# A minibinder against a bacterial cyclic nucleotide-binding domain-containing protein

The binder covered a long helical surface and neighbouring loops on its target, a bacterial cyclic nucleotide-binding domain-containing protein. Nonpolar and aromatic side chains lined this surface, interspersed with arginines. All structures and binding effects described here were predicted by computation, not measured.

Target sequence: MITIESILKEHSFFKDLPSKYFDFIIGCASNVVFKKGEVILKEGGPADKFYVIRDGLVAIYIDQRRQSPIQTIREGDILGWSWLVPPYRYRFSAEAVENTRAVVLDGKCLREKCEKNSDLGYELLKRLISVFTQRLEATRLQLLDVYNMNTENK

Starting binder sequence: SRLERTADRLVREFRDALNDLTDANDNKAPDGVQRRLAQRLADVMQDILDFLAEEEPKARSAADPKIMFSFLMRAEPILDDVVYFIQQKRKQ

Modelled complex:
């Protein structure tokens, strides 16, 4: 039987997180399934949930640019981390383009756990910074590439 | 706070650099102008990388990491818009 604890412990976002912090996180977590075509997050909606993708495929887009998704995410990715900071509103929409299974974390619950335990808050921040910086670095290179400004090294 | 002021400045610079490049491309500015503006945007993105590398270890001792979470939240949509810009530029 697959438990939420085992799912989170094996997910790349939580890799090497000390076991003592999983008790805090599991208390905020539940399983969820989205059918193909279901909207998971709505732009402008209340940002009160954080999703850890187990399998499936999710498209992230701005409503006015729905034909040009910003990103697609799948197993090993995370979604919806706006819950930590005001104004607590999603800035994009997300739609399941395949049947998708995820663990959902209640943002209010998780925020409360982070407030009671600054080490947990730091561990999550560190991992979010890592996700963001990897994407930022890749995008910076793509920007220079589209203008033929990558140093033709090498 | 100094951290908050630096974070606010970087978000503002990131948005402004992207807007300047987007406007130049929309107005069909010469390639040399666009490359200069793309370099400015890339430099701000590098400044953000450097800022996060410097500030991440310091956040361990913070009682409340809200400033850094807020920065990520504000910077992510701008990064999304850079991705969109690149997608459109590649179609040209």

The 92-residue binder met the target mainly through its second and third helices. Each new design was made from, and compared with, the best so far, called the working design.

## Along the second and third helices

The first design combined Arg35→Lys, Pro65→Gln and Met73→Asp, and predicted affinity rose. Asp73 exchanged some of methionine's packing for a hydrogen bond to target Ser82 and a salt bridge with target Arg91. Gln65 reached the backbone of target Ser118 and lay against Gly121, Tyr122 and Leu125, where proline had made little contact. Lys35 lost a hydrogen bond to the target. All three changes entered the working design.

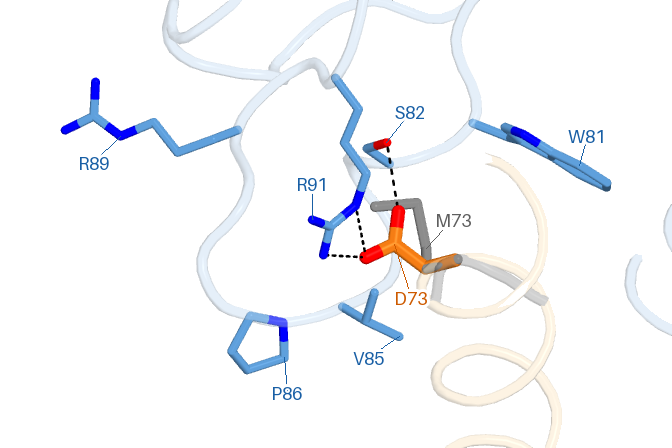
Met73→Asp near target Trp81, Ser82, Val85 and Arg91, with the old side chain gray, the new one orange and target residues blue. These views use one predicted model apiece and draw its polar contacts as dashes; some don't hold up in repeat predictions, and the text doesn't count them.

With Gln65→His, Leu72→Tyr and Ile86→Phe, the modelled interaction got weaker. His65 lacked the hydrogen bond to target Ser118, and Tyr72 lost target Ile129, although Phe86 gained target Thr139. Binder Glu76 also let go of target Trp81. Any of these losses could have mattered, and the changes were dropped.

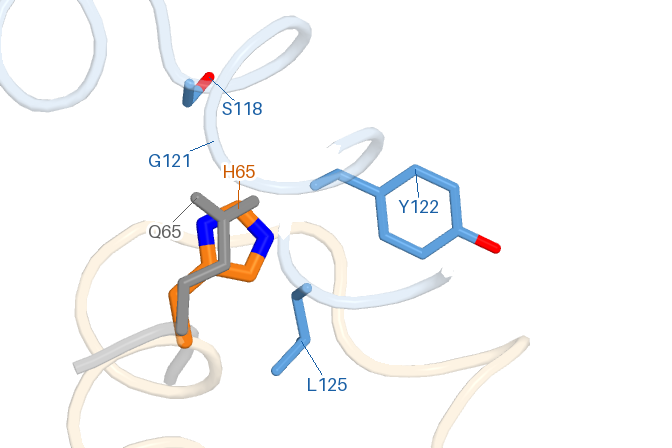
Gln65→His beside target Ser118, Gly121, Tyr122 and Leu125.

Asp31→Pro, Pro57→Leu and Leu79→Tyr were together predicted to be neutral and were not kept. The first two positions lay at the fringe of the interface. Tyr79 retained leucine's contacts with target Phe132, Arg135, Leu136 and Thr139 and hydrogen-bonded to the threonine, suggesting room for a larger side chain.

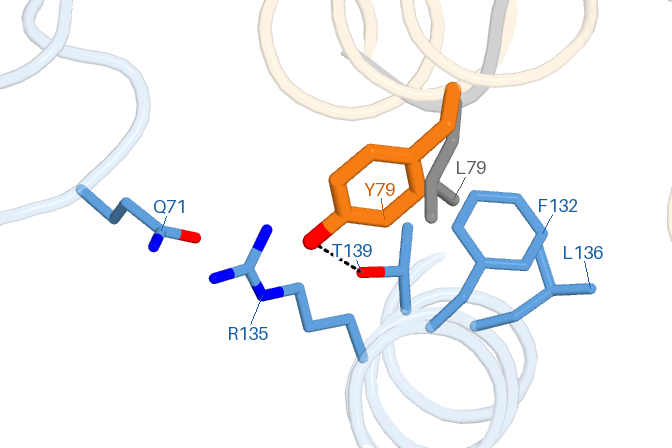
Leu79→Tyr among target Phe132, Arg135, Leu136 and Thr139.

## The second helix near the target's C-terminal end

Gln39→Leu left predicted affinity about the same. Either side chain rested against target Met149, so a more hydrophobic partner apparently offered no advantage. Gln39 stayed.

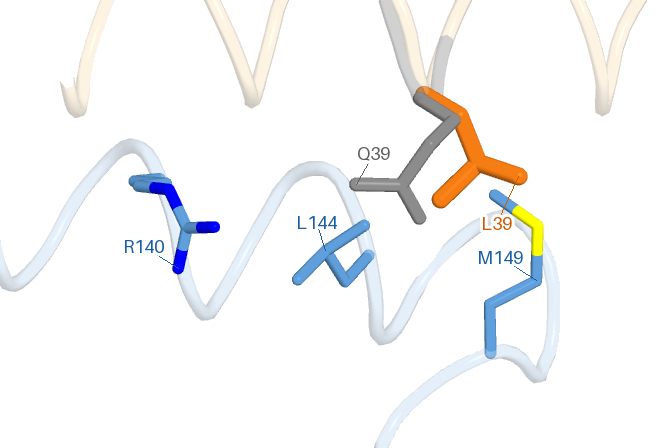
Gln39→Leu with target Arg140, Leu144 and Met149.

The reversal Lys35→Arg was predicted to be neutral. Arginine kept the contacts with target Tyr147 and Met149 and added hydrogen bonds to the backbone of Tyr147 and Asn148. Lys35 remained, but the comparison suggested that the first design's gain came from Gln65, Asp73 or both.

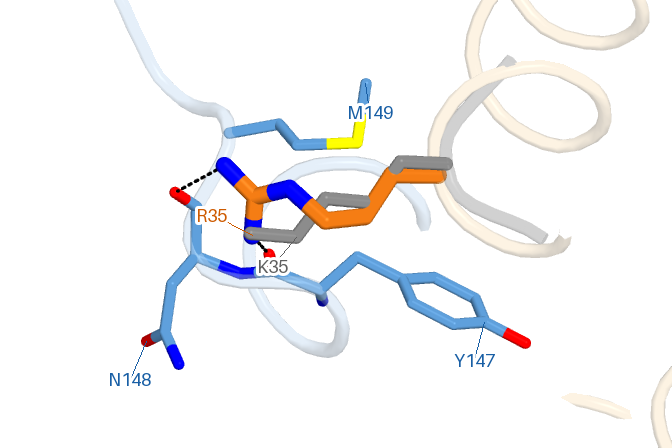
Lys35→Arg beside target Tyr147, Asn148 and Met149.

After Asp43→Phe, the modelled interaction was essentially unchanged. Aspartate had only grazed target Arg140, and the aromatic ring found no lasting partner. The change was set aside.

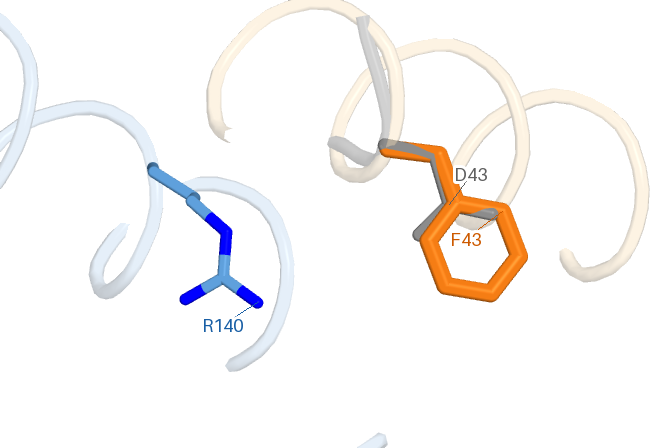
Asp43→Phe shown with target Arg140.

## The middle of the interface

Leu52→Ala, Asp81→Asn and Val82→Glu together made little difference to predicted binding and were not adopted. Ala52 gave up most of the contact with target Ile129, Phe132 and Thr133. Asn81 replaced a salt bridge to target Arg65 with a hydrogen bond, while Glu82 stayed against target Thr139. New contacts elsewhere, including binder Phe14 with target Leu136, may have compensated.

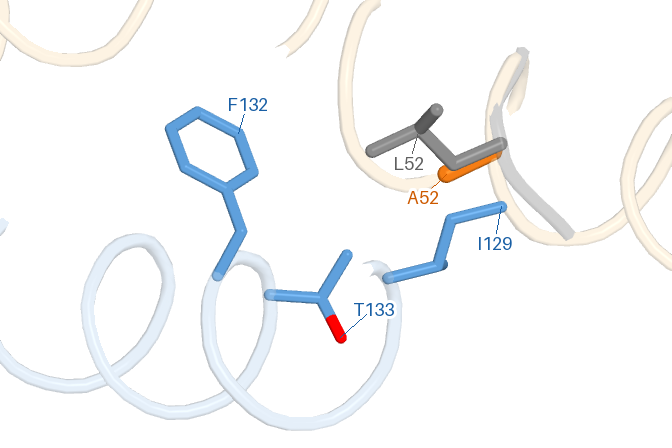
Leu52→Ala facing target Ile129, Phe132 and Thr133.

Leu72→Val, in the third helix, was predicted to be deleterious. Leucine had spanned target Trp81, Leu128, Ile129 and Phe132, whereas valine reached only Phe132. The shorter side chain probably left this hydrophobic patch underfilled, and Leu72 was retained.

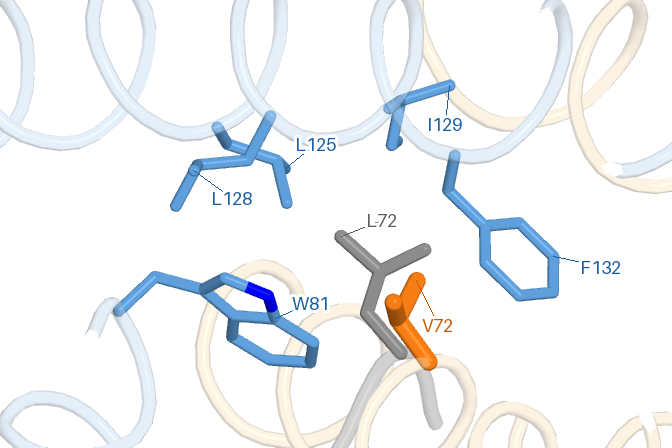
Leu72→Val among target Trp81, Leu128, Ile129 and Phe132.

Predicted affinity held steady with Gln46→Asp in the second helix. Aspartate stayed against target Arg140 and added a salt bridge, whose benefit may have been offset by the cost of stripping water from the charges. The working design kept glutamine.

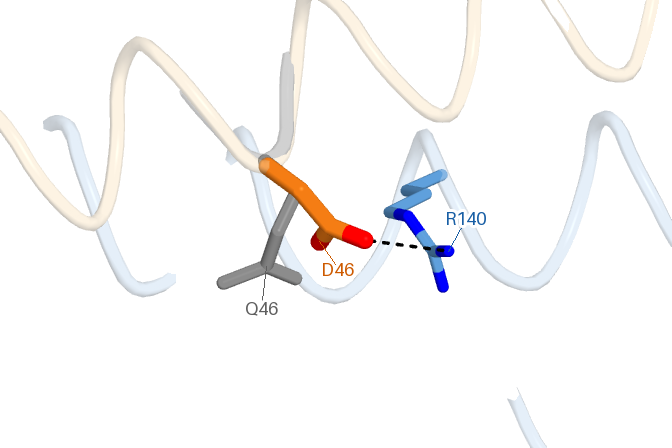
Gln46→Asp next to target Arg140.

## The connecting loop and the ends of the interface

When Gln65→Ser, Tyr84→Gln and Arg90→Met were combined, predicted affinity fell. Near the start of the third helix, the short Ser65 lost the hydrogen bond to target Ser118 and most surrounding contact. Toward its other end, Gln84 scarcely reached target Arg65 and Ser68, and binder Asp81 lost its salt bridge. Position 90 remained peripheral. The effects could not be separated, and all three changes were discarded.

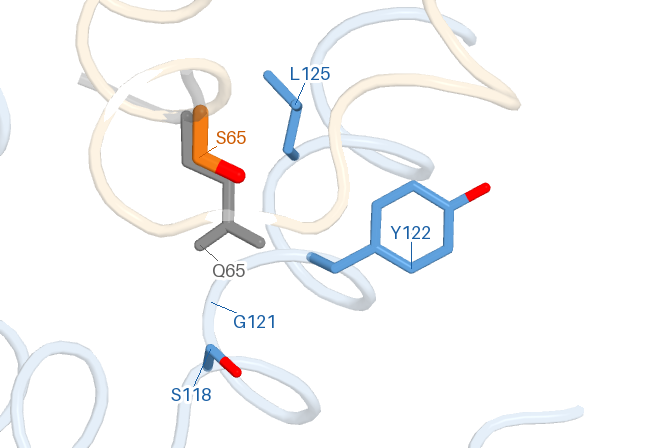
Gln65→Ser with target Ser118, Gly121, Tyr122 and Leu125.

Gln34→Leu, Arg60→Tyr and Phe85→Ile gave weaker predicted binding. Gln34 had hydrogen-bonded to target Tyr147, Phe85 had leaned on target Leu143 and Tyr147, and Arg60 in the loop had engaged target Ser118 and Tyr122. None of the replacements held a steady contact, and the binder shifted, perhaps because both ends had loosened together. The working design stood.

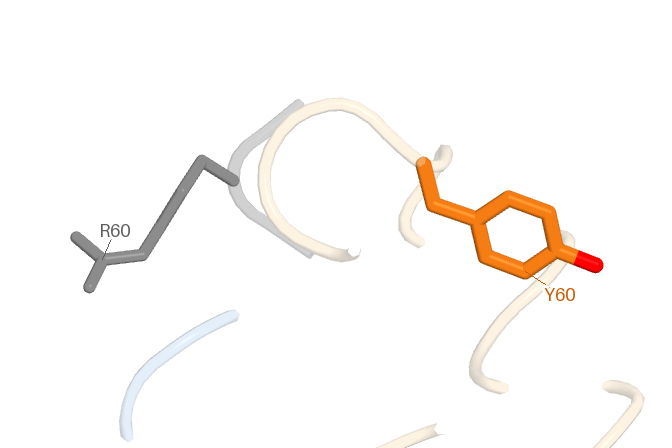
Arg60→Tyr, with the old binder laid onto the new pose and no target residue close enough to draw.

The combination Leu49→Phe, Ala62→Arg and Ser70→Met was predicted to be neutral. Arg62 formed a salt bridge with target Glu115 and a hydrogen bond to the backbone of target Cys114, and Met70 reached target Pro86. Phe49, however, lost target Leu136 and Glu137. Gains and losses may have cancelled, and nothing was carried forward.

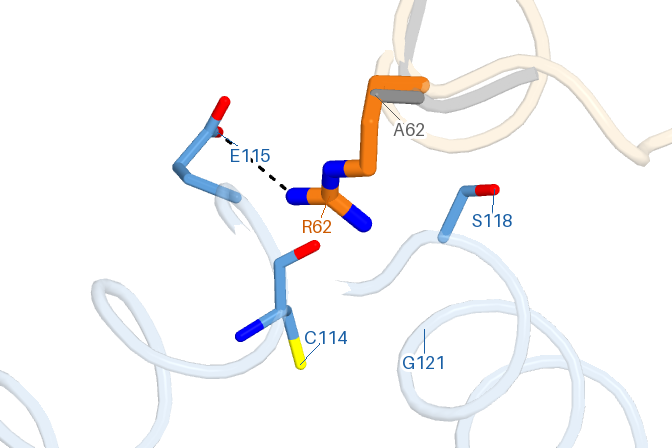
Ala62→Arg near target Cys114, Glu115 and Ser118.

Lys89→Trp did not appreciably alter the modelled interaction. Near the binder's C-terminus, the large ring met the same target residues as lysine, Val146 and Tyr147. Lysine stayed.

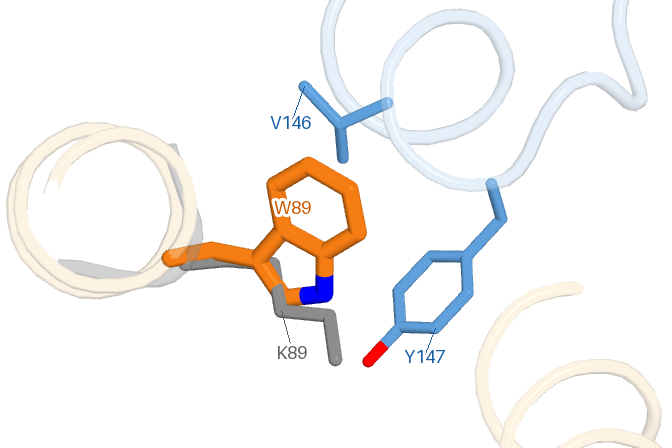
Lys89→Trp beside target Val146 and Tyr147.

With Ala38→Gly, predicted binding was much as before. Removing the methyl group from this second-helix position cost a contact with target Tyr147, apparently a dispensable one. The change was not kept.

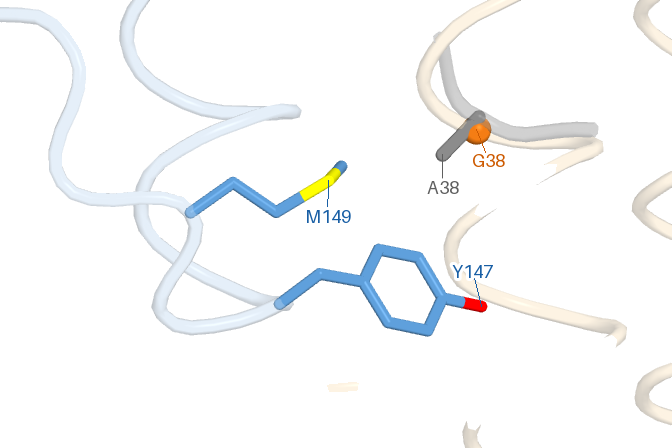
Ala38→Gly near target Tyr147 and Met149.

## The third helix beside the target's strand

Asp80→Asn strengthened the modelled interaction and was adopted. The neutral amide kept the contact with target Ile70 but gave up the salt bridge to target Arg135, while binder Asp73 lost a backbone hydrogen bond to target Arg91. These contacts did not explain the gain, though an uncharged group may have been less costly to shield from water.

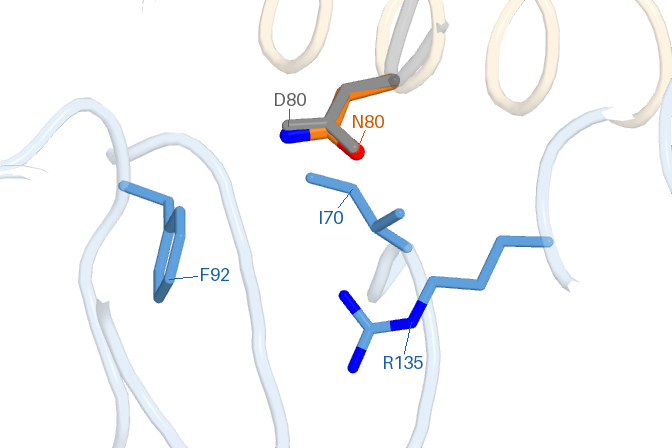
Asp80→Asn among target Ile70, Phe92 and Arg135.

## The whole interface

The best design carried Arg35→Lys, Pro65→Gln, Met73→Asp and Asp80→Asn. Its predicted binding was far stronger than the starting binder's, and its interface was modelled with confidence.

Final binder sequence: SRLERTADRLVREFRDALNDLTDANDNKAPDGVQKRLAQRLADVMQDILDFLAEEEPKARSAADQKIMFSFLDRAEPILNDVVYFIQQKRKQ

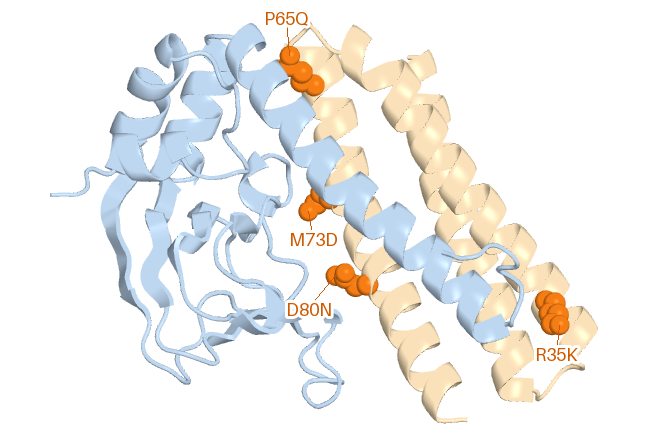
The final complex, with the target pale blue, the binder pale orange and side chains that differ from the start as orange spheres.

The predictions favored a hydrophobic centre, with binder Met45, Leu49, Phe69, Leu72 and Leu79 covering the target from Leu125 to Thr139. The clearest evidence was for leucine at 72. Around this centre they favored asparagine over aspartate at binder position 80 and, as a pair, Gln65 reaching target Ser118 and Asp73 meeting target Ser82 and Arg91.

They argued against shortening binder Leu72 and, less certainly because changes came in groups, against replacing Gln65 or stripping the outer contacts made by Gln34, Arg60, Tyr84 and Phe85. Extra hydrogen bonds at binder position 35, a salt bridge at 46 and more hydrophobic side chains at 39, 43 and 89 brought no predicted benefit.